Mutating a minibinder against a Hyphomicrobiales SET domain-containing protein

The target is a SET domain-containing protein from Hyphomicrobiales, possibly just one domain of it.

Target sequence: MSRAKVSVRKSKKHGRGLFADEHIPKGTAVIHYAGQKISKKEGARRARFYDSIGYCPLFNFNEKYDIDALVGGNESIYINHSKRPNMAAYALRSTISFETLRDIKPDEELLFDYGFKPERPKKFT

Starting binder: QNLSKKQLREIQKELVASMKKNGIDPSLVSSFEKEMTKAIEEGKDDDDIKEILAKAMFQMYMQIGELPEDELLALAKKLMSRFN

Here is the predicted structure of the unmutated complex.
Amino acid sequence: MSRAKVSVRKSKKHGRGLFADEHIPKGTAVIHYAGQKISKKEGARRARFYDSIGYCPLFNFNEKYDIDALVGGNESIYINHSKRPNMAAYALRSTISFETLRDIKPDEELLFDYGFKPERPKKFT
Amino acid sequence: QNLSKKQLREIQKELVASMKKNGIDPSLVSSFEKEMTKAIEEGKDDDDIKEILAKAMFQMYMQIGELPEDELLALAKKLMSRFN
């Protein structure tokens, strides 16, 4: 469940994207990457299928698990990639939380750098 | 650049035929047919249609012991490649 008002809308370059419906302060935990927690072995198996369709809802959660958002996912799958992201991902104990890196204006698209591994928030380590 | 309703129905028929050939649970086949037909009739865009297809093909893939993996992957790539 999201902690800020967001909506899925058409993105100019990515089909669909996730957008802020309101101002979101810096450091807000907006949404988590929901889905089925699966072993790395099962994730590798499903990756072959996802490669064949050009659509990959797998998130690298930690050394033991991936999260597959095709099963029980939420709108976090619509957060598109950017090399200039406004979101960061943090690995919590049981989930991945997306947090704003700066104040986000209404109607701004939420963007994450897909190449980043999730960081662990210091307050949880 | 959306596919026509005729093109979408052809994709639907091809996947349904593959599901039936491979003994996929009839309730899964029926659910896919209803969801796809409704989406086509409502004029859903290609992104909505692709999501329906991806979920159905994923369910088929999860039954790998009943399907040749290479054949399913080729089908999945073939159907999804029709969307630009």

Every structure and binding effect here is computed, not measured.

The first candidate, bearing M62Q+E69I, is predicted to engage the target less tightly than the running best, for now the starting binder. In helix 3, M62 rests against target R46, which glutamine only grazes. In helix 4, E69 forms a salt bridge with target R48, which isoleucine cannot do. Either loss could be responsible, and neither mutation is kept.

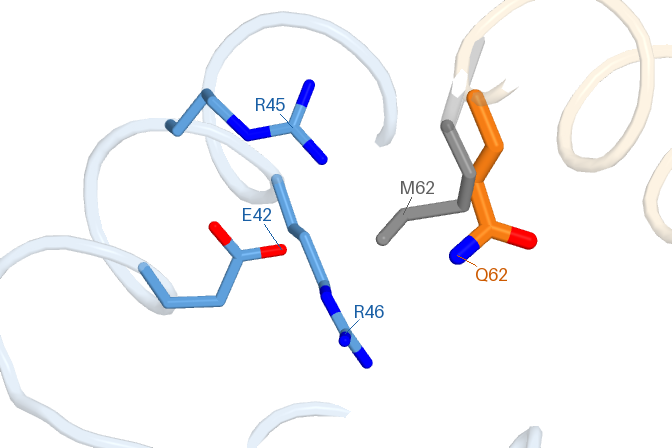
M62Q beside target E42, R45 and R46, with the old side chain gray, the new one orange and target residues blue. Each close-up shows one of several predicted models, with close polar atoms joined by dashes; a bond that most other predictions lack is treated as absent in the text.

K55V likely makes the binder neither tighter nor looser. The lysine in helix 3 leans on target L70, which the shorter valine hardly reaches, while binder E51 gains a salt bridge with target R16. Either the L70 contact matters little or the changes offset each other. K55 stays.

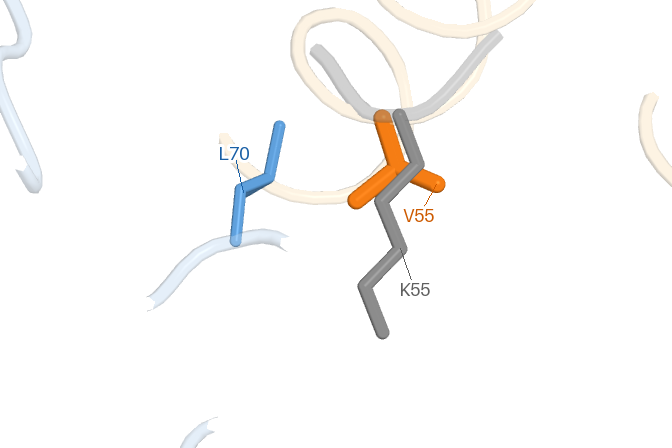
K55V beside target L70.

The L72F variant, modelled with the target, is seemingly a stronger binder. Leucine at this helix 4 position has no lasting contact, whereas phenylalanine lies against target F49. The extra reach probably lets it cover more of that hydrophobic ring. This becomes the running best.

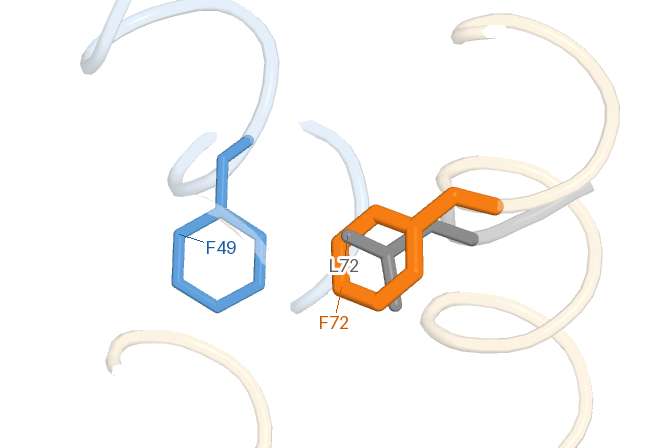
L72F beside target F49.

The binder bearing E35S is expected to engage the target about as tightly as the running best does. Position 35, in helix 2, stays clear of the target with either side chain. Binder D45 picks up a salt bridge with target R16, to no evident benefit, and the candidate is set aside.

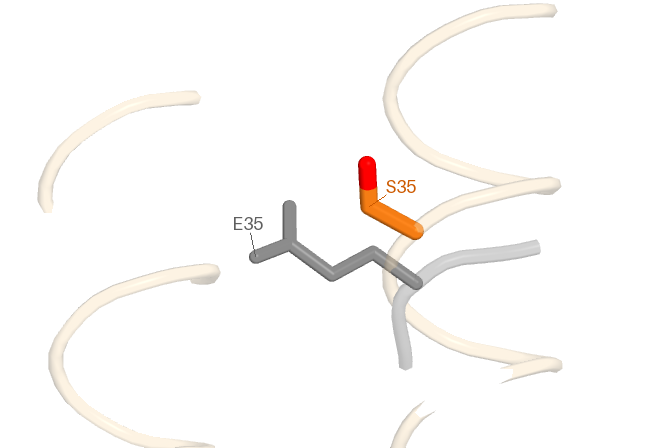
E35S, with no target residue near enough to draw.

F58Y+Y61F likely makes the binder looser. F58, in helix 3, nestles among target R46, F49, Y50, L70 and V71. Tyrosine keeps most of this but trades packing against R46 for a hydrogen bond to it. F61 loses the bond from Y61 to the target's R45 backbone, stays against R45 and F49, and adds R46. Either hydroxyl change could be the cost, and both are dropped.

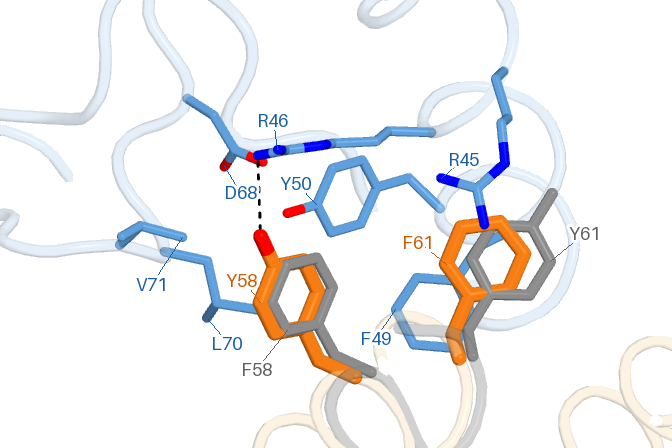
F58Y+Y61F among target R45, R46, F49, Y50, D68, L70 and V71.

The A76E variant is seemingly a far weaker binder, and the model cannot place it on the target reliably. A76, in helix 4, sits just within reach of target F49, S52 and I53. My inference is that this close, mostly nonpolar spot cannot take a longer, charged side chain. Alanine stays.

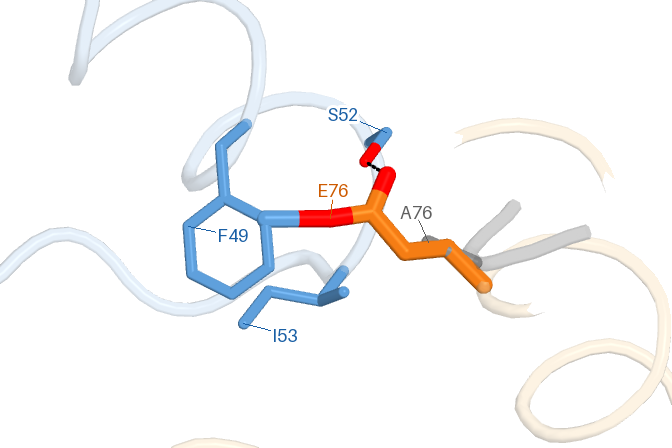
A76E beside target F49, S52 and I53.

The binder bearing E51K+L73A is predicted to engage the target far less tightly, again with no trustworthy binding mode. In the running best, E51 in helix 3 brushes target Y78, and L73 in helix 4 fits against target R48, F49 and S52. Lysine puts positive charge near a basic part of the target, and alanine strips away hydrophobic surface. The effects cannot be separated, and neither mutation is kept.

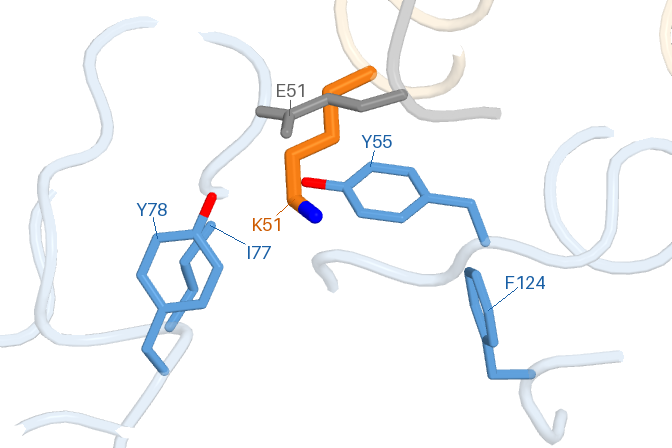
E51K near target Y55, I77, Y78 and F124.

D47N likely leaves binding neither tighter nor looser. The aspartate in helix 3 only skims target G15, and asparagine skims G15 and R16. The negative charge here seems to contribute little, and the running best is unchanged.

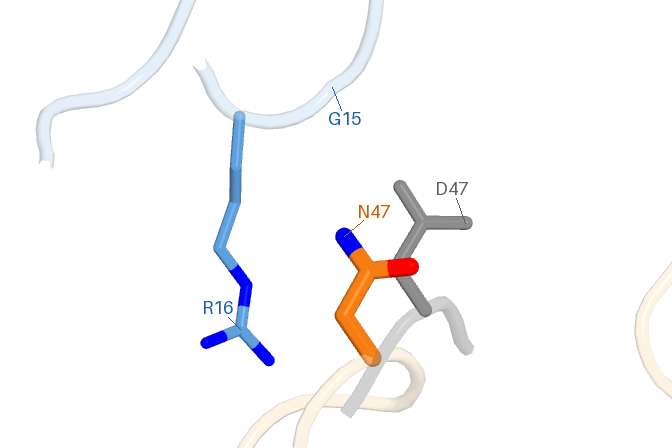
D47N beside target G15 and R16.

The Y61F variant, modelled on its own, is seemingly no different as a binder. The hydrogen bond to the target's R45 backbone goes, but the ring still covers R45 and F49 and adds R46. Elsewhere, binder E51 settles against target Y78 and binder K55 leaves target L70. The hydroxyl looks dispensable, which points to F58Y as the likelier cost in the earlier pair. Y61 is retained.

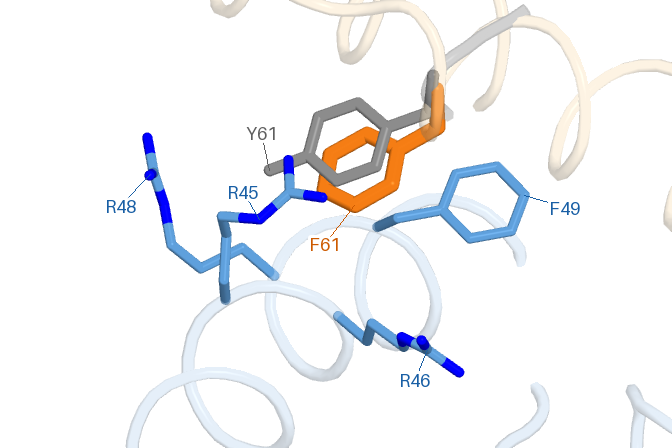
Y61F beside target R45, R46, R48 and F49.

The binder bearing E69D+F72L is expected to hold the target less tightly than the running best does. Aspartate keeps the charge but is apparently too short to bridge to target R48, and leucine gives up target F49. Binder M62 and L73 also lose their contacts with target R46 and R48, respectively. Undoing L72F could explain the drop alone, so the cost of E69D is uncertain. Both are discarded.

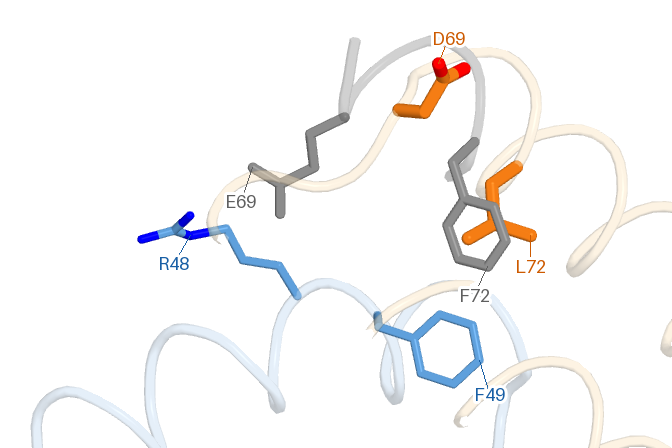
E69D+F72L beside target R48 and F49.

A54V likely makes the binder tighter. Alanine in helix 3 makes only glancing contact with target F49 and I53, while valine sits against I53, Y55 and L70. Its added methyl groups plausibly fill spare room in a hydrophobic hollow. Binder A76 also closes onto target F49, and binder D45 gains a salt bridge with target R16. A54V joins L72F in the running best.

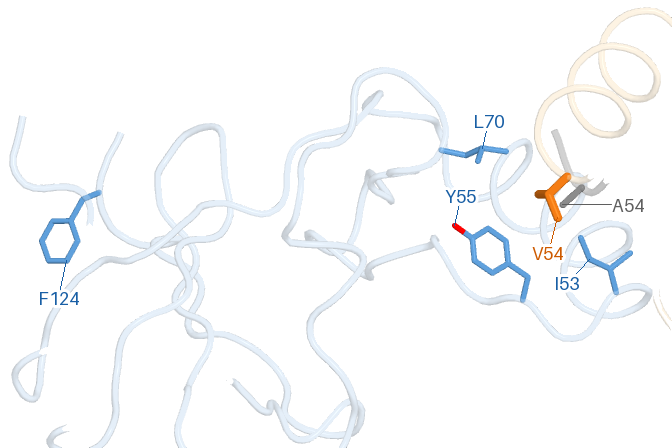
A54V among target I53, Y55, L70 and F124.

The M36F variant is seemingly no different in modelled binding. Neither methionine nor phenylalanine at this helix 2 position makes a lasting contact, so the ring has no target surface to bury. M36 stays.

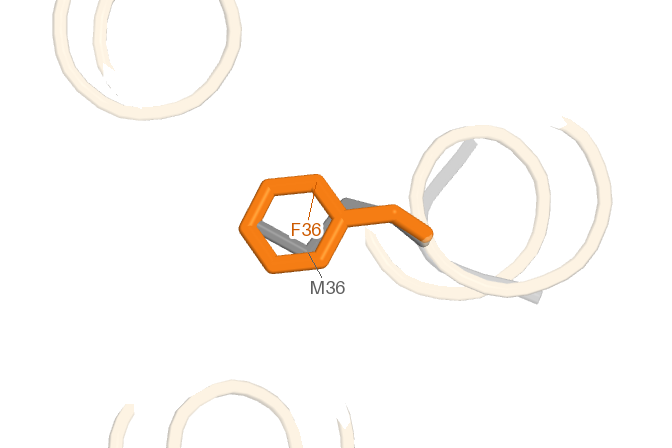
M36F, with no target residue near enough to draw.

The binder bearing E35S+D47Y is predicted to engage the target more tightly than the running best does. S35 remains off the interface. Where D47 only skirts target G15 and R16, tyrosine lies against both and reaches Y78, although binder D45 loses its salt bridge with target K10. E35S alone made no clear difference in an earlier background, so D47Y is the probable source. With asparagine also neutral, the broad ring seems to matter more than removing the charge. Both mutations are carried forward.

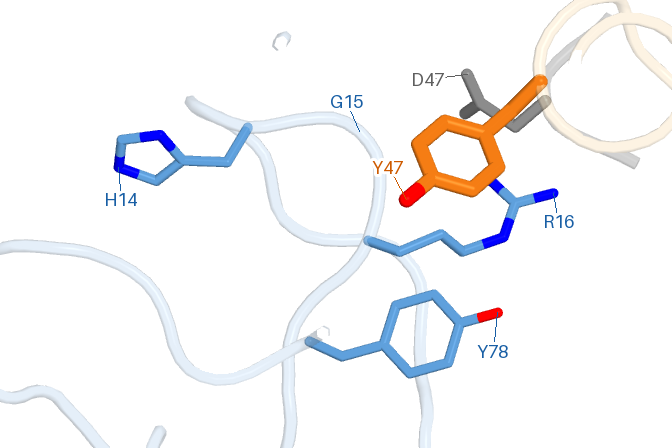
D47Y beside target H14, G15, R16 and Y78.

F58W likely makes the binder looser. Tryptophan keeps target F49, Y50, L70 and V71 and adds a hydrogen bond to Y50, but loses R46. As with tyrosine, a new hydrogen bond comes with lost packing against R46, suggesting that this pocket suits the smaller, wholly nonpolar ring. F58 stays.

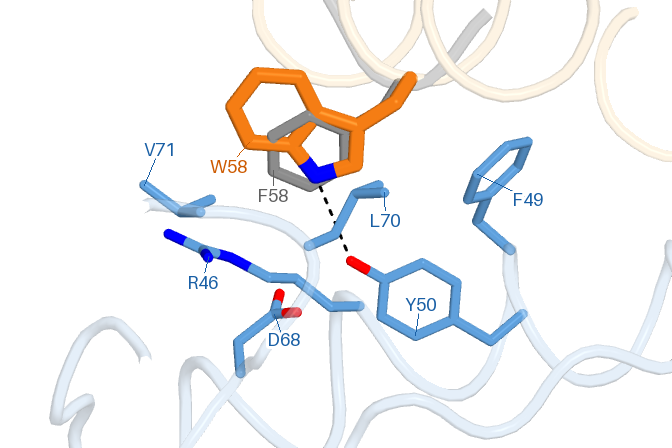
F58W among target R46, F49, Y50, D68, L70 and V71.

The F72M variant, modelled with the target, seems to bind about as well as the running best. Methionine only brushes target F49, so the contacts do not fully explain the tie. Perhaps its long, flexible chain supplies just enough of the reach that leucine lacks. F72 is retained.

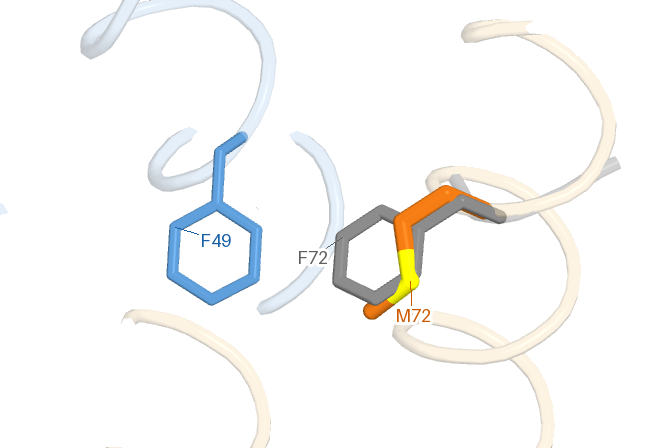
F72M beside target F49.

The binder bearing L73W is predicted to engage the target far less tightly. Leucine fits against target R48, F49 and S52, but tryptophan has no lasting target contact at all. The indole is probably too bulky for that site and displaces the binder. L73 stays.

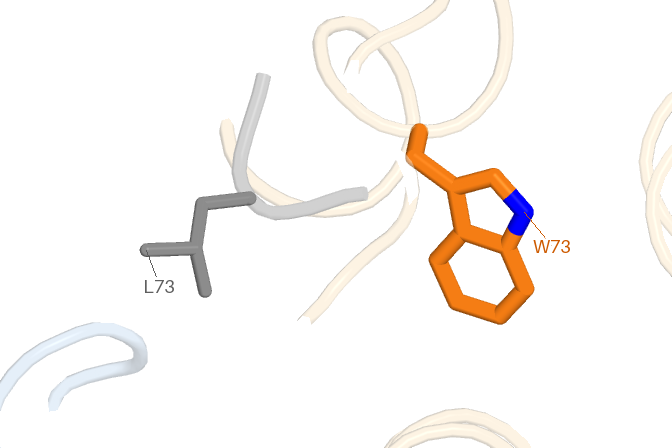
L73W, with the old binder laid onto the new pose and no target residue near enough to draw.

The overall best carries E35S+D47Y+A54V+L72F. It is predicted to bind far better than the starting design, and its interface is modelled with confidence.

Final binder: QNLSKKQLREIQKELVASMKKNGIDPSLVSSFEKSMTKAIEEGKDDYDIKEILVKAMFQMYMQIGELPEDEFLALAKKLMSRFN

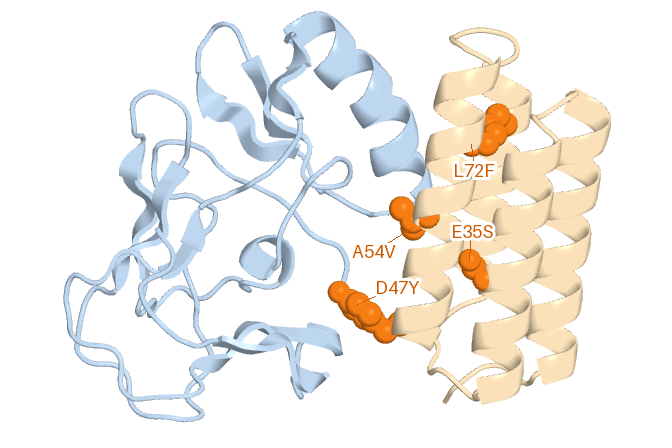
The final complex, with the target pale blue, the binder pale orange and the side chains that differ from the start as orange spheres.

For this target, the predictions favor snug hydrophobic contact from binder helices 3 and 4 around target F49. They favor phenylalanine at binder position 58, valine at 54 against target I53, Y55, L70 and F124, leucine at 73 and a small alanine at 76. Position 72 takes a far-reaching nonpolar residue, phenylalanine or methionine, and 61 takes either tyrosine or phenylalanine. Tyrosine at 47 extends the interface over target G15, R16 and Y78. Binder M57, M62 and M80 add packing, though none is tested alone.

Around that core, the models pair binder D45 and D48 with target R16, binder E69 with target R48, and binder E51 with target Y78. These acids are sensible to keep, although their individual worth is unresolved. The swaps at binder positions 35, 36 and 55 make little predicted difference. The predictions argue against a larger or more polar ring at 58, tryptophan at 73, glutamate at 76, and combining a charge reversal at 51 with a trimmed side chain at 73.